Mutating a nanobody against an RES family NAD+ phosphorylase

The target, an RES family NAD+ phosphorylase from Betaproteobacteria (possibly one domain of it): MTAGKAPGITVWRIAKHTPEFSADDLSGGGAKKTGGRWNSKGRSVLYASASIALATLETLAHLGDSIAVRNAFLVRIDIALAVWERRSRLTPADLDPAWLAEPAGSATIAQGDRWLDSAVAAVLEVPSAIVPEESDLLINPAHADVRLIRASVARRFIYDPRP

The starting nanobody: QVQLVESGGGLVQPGGSLRLSCAASGFTFSDYAMNWYRQVPGQGLEWVTSIPSDGTTYYADSVKGRFTVSRDNPKSTVSLQMNSLKPEDTGVYYCMALHQKRIGNDHWGQGTQVTVSS

Folding the sequences together gives this model.
């Protein structure tokens, strides 16, 4: 059976249920609490990846302990086509050469914060710090178009680190 | 050359009003979200308000209900009406343009001083 739906783009996230936030939460409260490469603490944003494989790599890169990946879920995020077409983009050519720094440098944080403040779009496509030829996505929960974005738990995330 | 030139700042008493204007040139104005930021003495740069090209308005909680942003795309201007001004609104107000599709370069004005003092 093929499920029919409106035209759109699917992006992916791996997340846990926590006491504060469900795995499919769209509020961006987790990133608000911790900050990230593209946002300072205190600004709500949701991070996602263009593919399941990239979401997996992003998760493993932030968690050195494979046990920490247990009890995580693959989250499907469906973005209406019109919202996707209005997205903002950054490419590596648009970035400060030091944008890959660890911990994240002030330039990417400032760019993300201004994008969030400006509310130009619900979605920002950025290069992945891990695979710069591929994209991560930022979702601005304060943007009106977020009502056309849906998140759902697709399945438990299963990763076996034993080759 | 891209230019953003703010005007309309000045000295005003608490409870007063000012209207700031930002004239833009050197880029396609309708492709940009327009923003106001302020540098408050003793504090960092603070976001005040935004108006994307579709005209939707967004405000910081500290100014909501007192400030009104508007834009005139044919004239390439953005305006900020500031009412019920308080001493804590004192600062340098900057206009900033952010491209809606390709956000690699922000354009900033040089700022206009607003002083709210009795």
């Amino acid at each position: 059976m093929t499920a029919g739906k409106a035209p759109g783009i699917t992006v992916w996230r791996i997340a846990k249920h926590t006491p504060e936030f469900s795995a499919d939460d769209l509020s961006g409260g987790g990133a608000k609490k911790t900050g990230g490469r593209w946002n300072s603490k205190g600004r709500s944003v949701l991070y996602a990846s263009a593919s399941i494989a990239l979401a997996t790599l992003e998760t493993l890169a932030h968690l050195g302990d494979s046990i920490a990946v247990r009890n995580a879920f693959l989250v499907r995020i469906d973005i209406a086509l019109a919202v996707w077409e209005r997205r903002s983009r950054l490419t590596p050519a648009d970035l400060d050469p030091a944008w890959l720094a660890e911990p994240a440098g002030s330039a990417t944080i400032a760019q993300g914060d201004r994008w969030l403040d400006s509310a130009v779009a619900a979605v920002l496509e950025v290069p992945s710090a891990i695979v710069p030829e591929e994209s991560d996505l930022l979702i601005n929960p304060a943007h009106a178009d977020v009502r056309l974005i849906r998140a759902s738990v697709a399945r438990r995330f299963i990763y076996d680190p034993r080759p | 050359q891209v230019q953003l030139v703010e005007s309309g700042g000045g000295l005003v008493q608490p409870g007063g009003s000012l209207r700031l204007s930002c004239a833009a040139s050197g880029f396609t104005f309708s492709d940009y979200a327009m923003n106001w930021y302020r540098q408050v003495p003793g504090q960092g740069l603070e976001w005040v308000t935004s108006i994307p090209s579709d005209g939707t308005t967004y405000y910081a909680d500290s100014v909501k209900g007192r400030f009104t942003v508007s834009r005139d795309n044919p004239k390439s201007t953005v305006s900020l009406q500031m009412n019920s001004l308080k001493p804590e609104d004192t600062g340098v107000y900057y206009c900033m343009a952010l491209h809606q599709k390709r956000i690699g370069n922000d354009h900033w004005g040089q700022g206009t001083q607003v002083t709210v003092s009795s």

The site comprised a helical stretch of the target from Gln111 to Ser118, the adjoining loop residues Ala119 and Val120, strand residue Leu124, and the Glu85 to Leu90 segment with nearby Asp94. All structures and outcomes here came from modelling, and none was checked by experiment.

Residues are numbered sequentially along each chain, without an antibody numbering scheme. Each candidate carried mutations in the nanobody and was compared with the parent, the best design up to that point.

1. Ser50Leu and Lys101Tyr came together. CDR2 Ser50 had hydrogen-bonded to the target's Asp117 backbone and touched Ser118, while CDR3 Lys101 had bonded to the target's Glu85 and Arg89 backbones and rested on Arg86. Put simply, the pair was predicted to make the nanobody stick far less tightly. No reliable complex emerged, so neither mutation could be singled out.

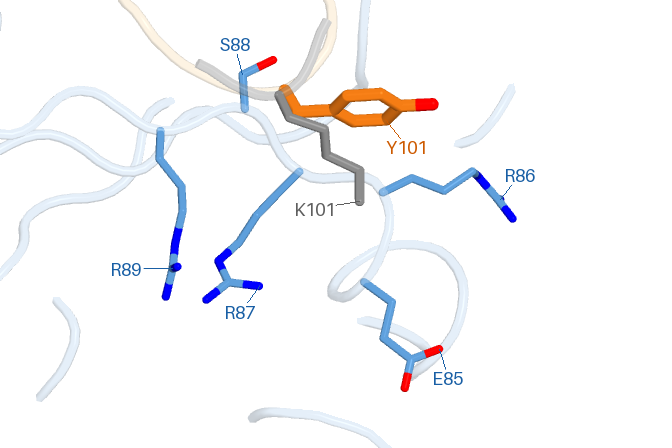
Lys101Tyr laid onto the parent's pose near target Glu85 to Arg89, with the old side chain gray, the new one orange and target residues blue. Only one of the repeated predictions is pictured each time, with dashes for its possible hydrogen bonds; only those that persist from model to model count as bonds in the text.

2. Pro52Leu and Gly104His changed a CDR2 proline resting on target Ala119 and a CDR3 glycine grazing target Leu90, Asp94 and Gln111. This candidate was expected to bind about as avidly as the parent, which was retained. Leu52 added target Val120 and His104 met Asp94, but the nanobody's Asn35, Ser50 and Ile103 each lost a hydrogen bond. Gains and losses may have cancelled.

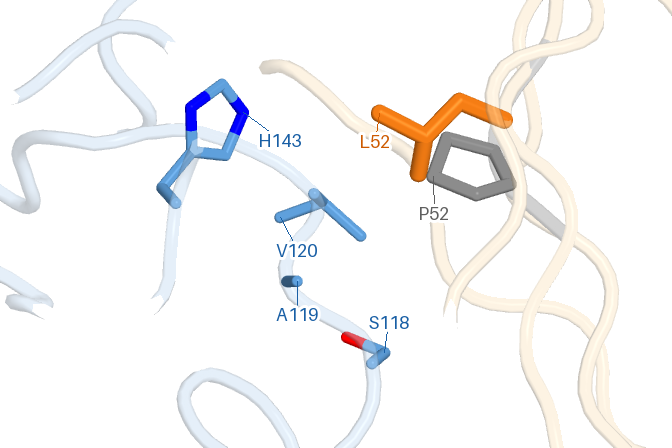
Pro52Leu beside target Ser118, Ala119 and Val120.

3. Pro52Phe alone replaced the proline lying against target Ala119. The predicted effect on binding was strongly negative. The model found no convincing pose, suggesting that a rigid aromatic ring fitted poorly where leucine had been accommodated.

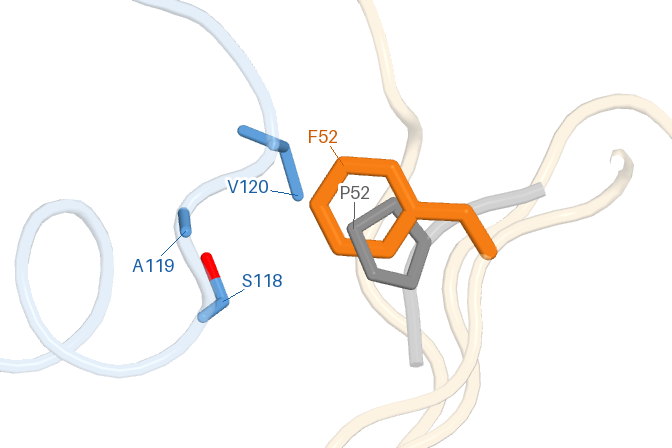
Pro52Phe beside target Ser118, Ala119 and Val120.

4. Met96Asp and Ile103Leu both altered CDR3. Met96 had leaned on target Arg114, and Ile103 had nestled against target Leu90, Trp115 and Leu124 while pairing backbones with Arg89. So mutated, the nanobody was predicted to bind much less strongly. Leu103 kept those contacts and added target Ser88, whereas Asp96 held none steadily, making the aspartate the likelier cause.

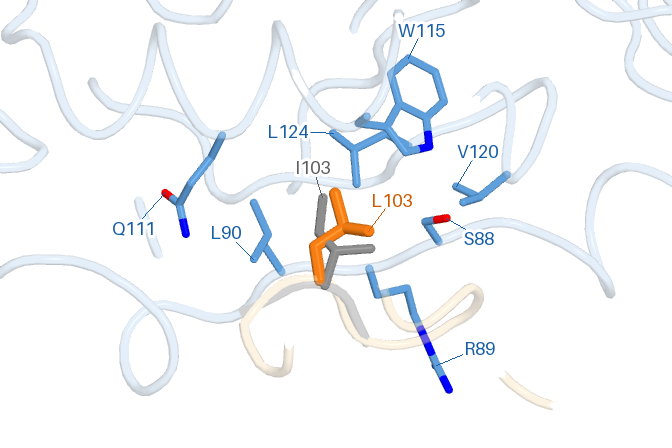
Ile103Leu among target Ser88, Leu90, Trp115 and Leu124.

5. Asn35Tyr and Pro52Arg replaced the CDR1 asparagine hydrogen-bonded to target Ser118 and the proline on target Ala119. Binding was expected to fall sharply relative to the parent. No dependable pose was found; either large side chain might have crowded these small target residues.

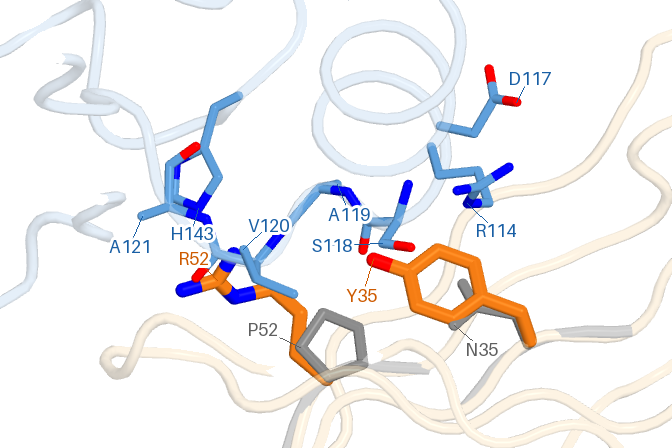
Asn35Tyr and Pro52Arg laid onto the parent's pose near target Asp117 to Val120.

6. Met96Asp by itself exchanged the methionine on target Arg114 for an acid. Interaction with the target was heavily disfavoured in the prediction. The complex could not be placed with confidence. An acid near arginine can look attractive, but short aspartate probably could not replace methionine's nonpolar packing and was costly to shield from water.

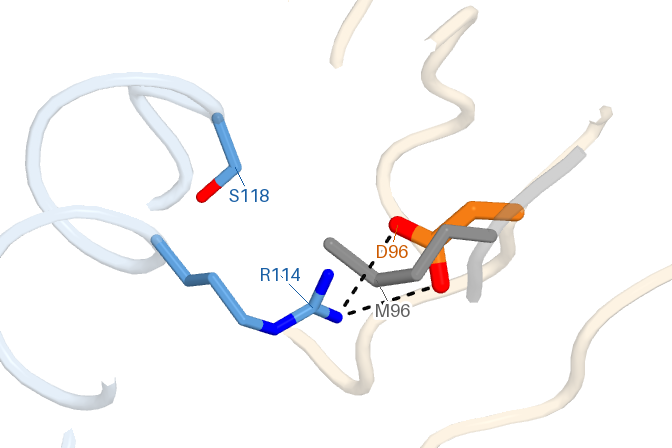
Met96Asp near target Arg114 and Ser118.

7. Pro52Ser and Gly104Phe changed the proline on target Ala119 and the glycine skimming target Leu90, Asp94 and Gln111. In short, the modelled nanobody stuck less tightly. Ser52 hardly reached Ala119, and although Phe104 met Asp94, neighbouring Ile103 lost its backbone bond to target Arg89. His104 had accompanied the same loss, hinting that rings here disturbed the backbone pairing.

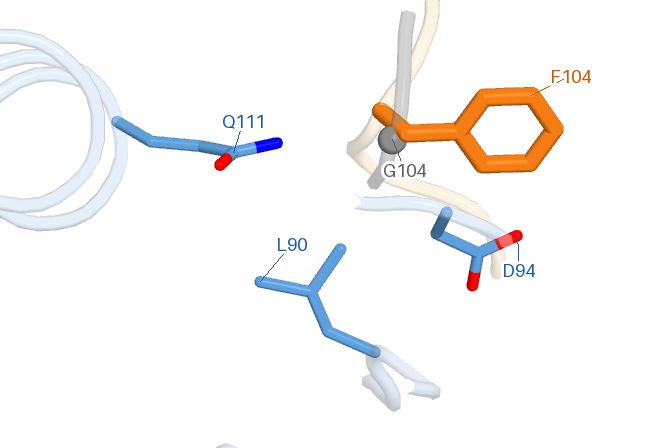
Gly104Phe near target Leu90, Asp94 and Gln111.

8. Thr57Pro and Lys101Asn altered a CDR2 residue with no lasting target contact and the lysine engaging target Glu85, Arg86 and Arg89. The candidate was expected to bind less avidly than the parent. Pro57 made no steady contact either, and Asn101 kept only the backbone bond to Arg89. Lysine's reach may have been missed, or proline may have strained CDR2.

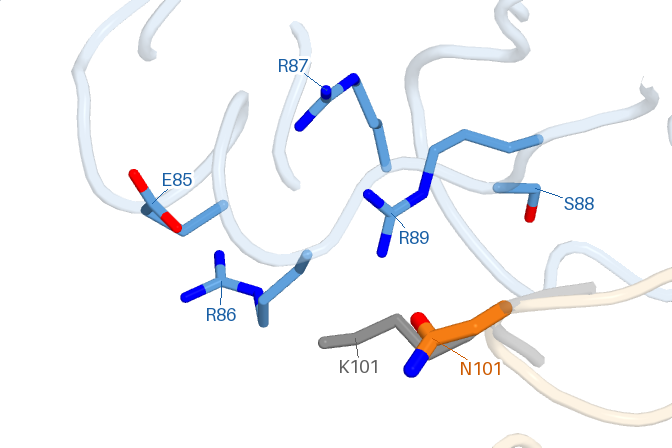
Lys101Asn alongside target Glu85 to Arg89.

9. Asp106Gln removed the charge from a CDR3 residue that had formed a salt bridge with target Arg114. The computed effect on binding was positive, and this candidate became the parent. Gln106 still lay against Arg114 and hydrogen-bonded to both it and target Gln111. The longer side chain seemingly reached its partners well enough to offset the lost charge pair.

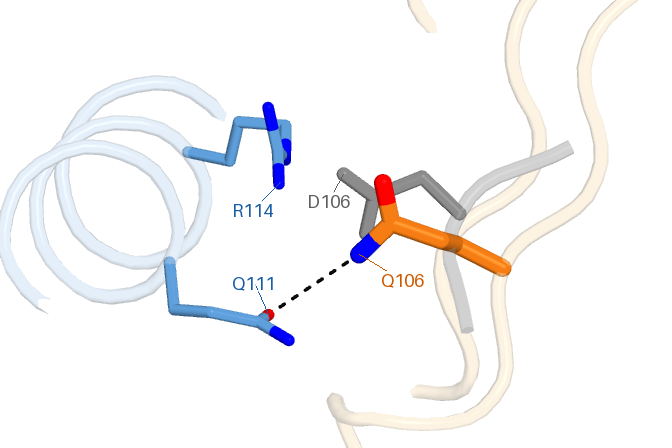
Asp106Gln with target Gln111 and Arg114.

10. Ser50Gly removed the side chain of the serine that bonded to the target's Asp117 backbone and touched Ser118. With this mutation, the nanobody was predicted to bind less strongly. Gly50 had no stable contact, and framework Tyr37 lost its own hydrogen bond to Asp117. The serine apparently helped seat this face of the nanobody.

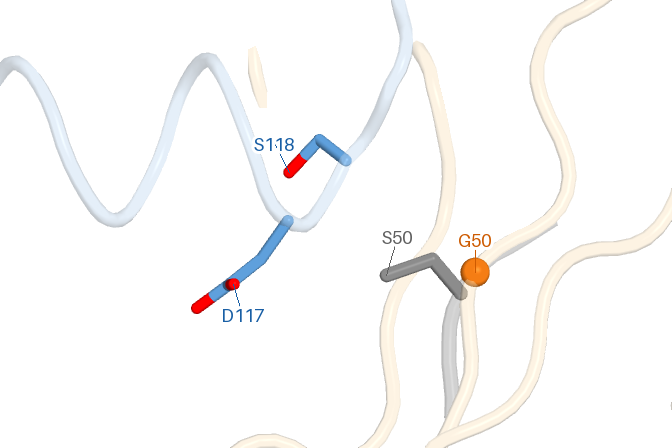
Ser50Gly near target Asp117 and Ser118.

11. Met96Asp and Leu98His changed the methionine on target Arg114 and a CDR3 leucine brushing target Arg114, Trp115 and Ser118. Binding was expected to drop far below the parent's. His98 settled against Arg114 and Ser118, but Asp96 again found no steady partner. The added packing presumably could not make up for the methionine.

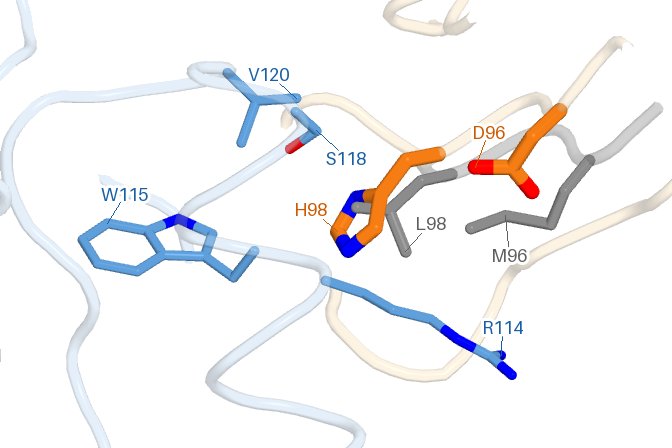
Leu98His and Met96Asp near target Arg114, Trp115 and Ser118.

12. Tyr58Arg and Gln106Glu replaced a CDR2 tyrosine resting on target Ala119 and the glutamine bonded to target Gln111 and Arg114. The model favoured the resulting interaction, and both mutations entered the parent. Arg58 kept the Ala119 contact and hydrogen-bonded to the target's Leu116 and Asp117 backbones; arginine suits the carbonyls exposed at a helix end. Glu106 restored the Arg114 salt bridge with glutamine's length, while the nanobody's Asn35 lost its bond to Ser118. Either mutation could have supplied the gain.

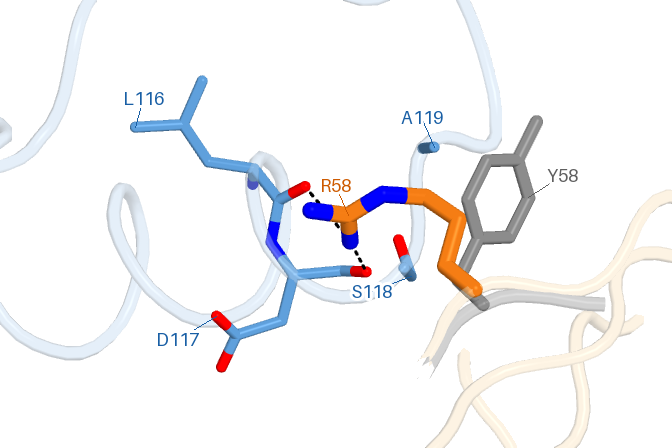
Tyr58Arg beside target Leu116, Asp117 and Ala119.

13. Ala33Glu in CDR1 and Arg102Tyr in CDR3 changed two marginal contacts, the first with target Ser118 and Val120, the second with target Arg89. Put simply, the nanobody was predicted to stick much less tightly. No trustworthy pose remained. A charge beside nonpolar Val120 was one possible cause, but the tyrosine could not be excluded.

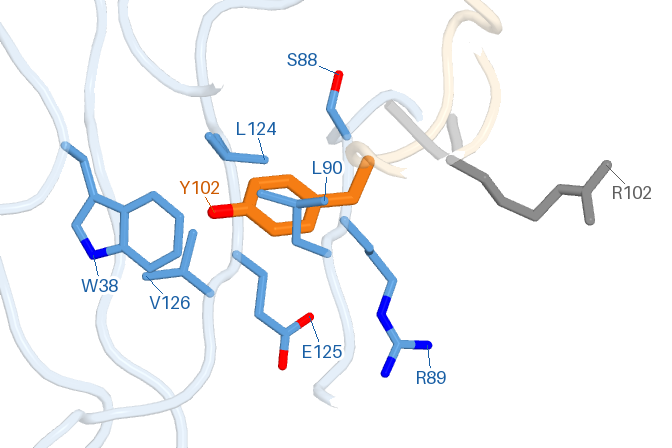
Arg102Tyr laid onto the parent's pose near target Ser88, Arg89 and Leu90.

14. Ala33Thr and Arg102Thr put threonine at the same two positions, which had grazed target Ser118, Val120 and Arg89. This candidate was expected to bind less avidly than the parent. Thr33 packed against Val120, Thr102 still only brushed Arg89, and the nanobody's Asn35 regained its bond to Ser118. These contacts did not explain the decline.

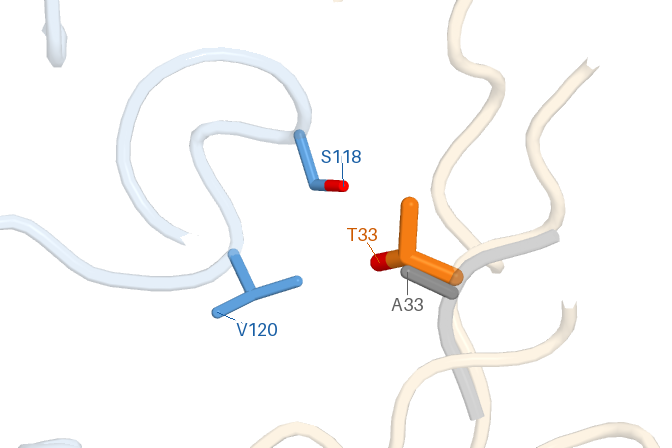
Ala33Thr near target Ser118 and Val120.

15. Pro52Leu and Gly104Ala replaced residues that only skimmed the target, the proline at Ser118 to Val120 and the glycine at Arg89, Leu90 and Asp94. The predicted effect on binding was positive, and both mutations were carried forward. Leu52 made nonpolar contact with Val120 and Ala104 met Asp94, though the nanobody's Lys101 lost its bond to Glu85. Unlike histidine or phenylalanine at 104, alanine left Ile103 paired with Arg89. Its small size may have helped, but the parent had also changed since those candidates.

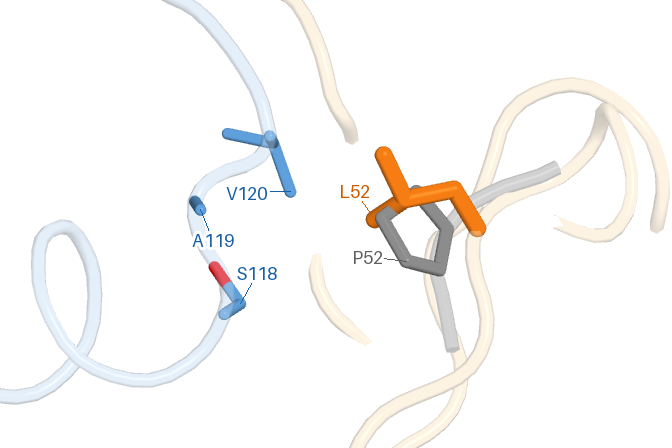
Pro52Leu against target Ser118, Ala119 and Val120.

16. Asn35Thr and Ser50Tyr changed two neighbours of target Ser118, which the asparagine by then scarcely reached and the serine still packed against. So mutated, the nanobody was predicted to bind far less strongly. Thr35 hydrogen-bonded to Ser118 and Tyr50 covered Ser118 and Ala119, but the nanobody's Arg58 lost both backbone bonds and its Ala119 contact. The bulky tyrosine had probably displaced it.

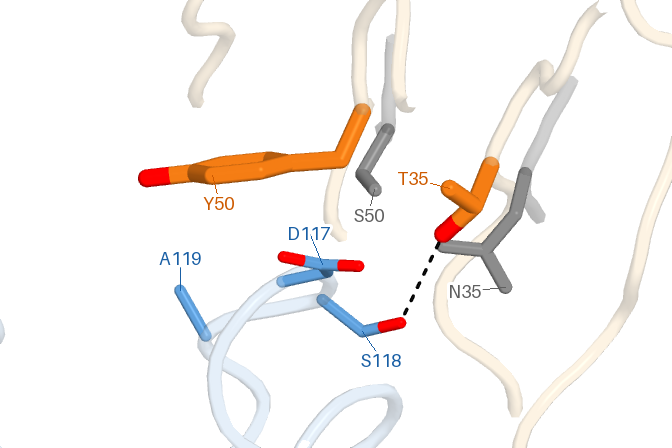
Ser50Tyr and Asn35Thr near target Asp117, Ser118 and Ala119.

The best design overall was candidate 15, carrying Pro52Leu, Tyr58Arg, Gly104Ala and Asp106Glu (reached by way of glutamine). Its complex was confidently modelled, and it was predicted to bind far better than the starting nanobody.

Its sequence: QVQLVESGGGLVQPGGSLRLSCAASGFTFSDYAMNWYRQVPGQGLEWVTSILSDGTTRYADSVKGRFTVSRDNPKSTVSLQMNSLKPEDTGVYYCMALHQKRIANEHWGQGTQVTVSS

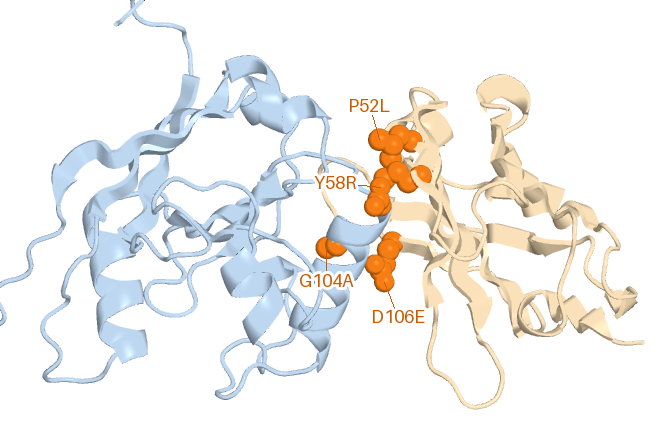
The whole final complex, with the target pale blue, the nanobody pale orange and side chains that differ from the start as orange spheres.

The predictions favoured a binder that surrounded target Arg114 with nonpolar Met96, framework Trp108 and a long polar side chain at 106, either glutamine or glutamate. They retained CDR3 backbone bonds from Gln100, Lys101 and Ile103 to target Ser88 and Arg89, with an aliphatic residue at 103 against target Leu90, Trp115 and Leu124. Around target Leu116 and Asp117, they favoured hydrogen-bond donors, framework Tyr37 and Arg58, supported by Trp47 and a small serine at 50. Leucine at 52 suited target Val120 and alanine at 104 suited target Asp94, although these two, like Arg58, were never tried alone.

The clearest mutations to avoid were aspartate at 96, phenylalanine at 52 and glycine at 50. Paired mutations also cast doubt on bulk at 35, 50 and 104, and on replacing Ala33, Lys101 or Arg102. New contacts tended to bring no predicted benefit when they cost established backbone hydrogen bonds across several positions or the packing on target Arg114.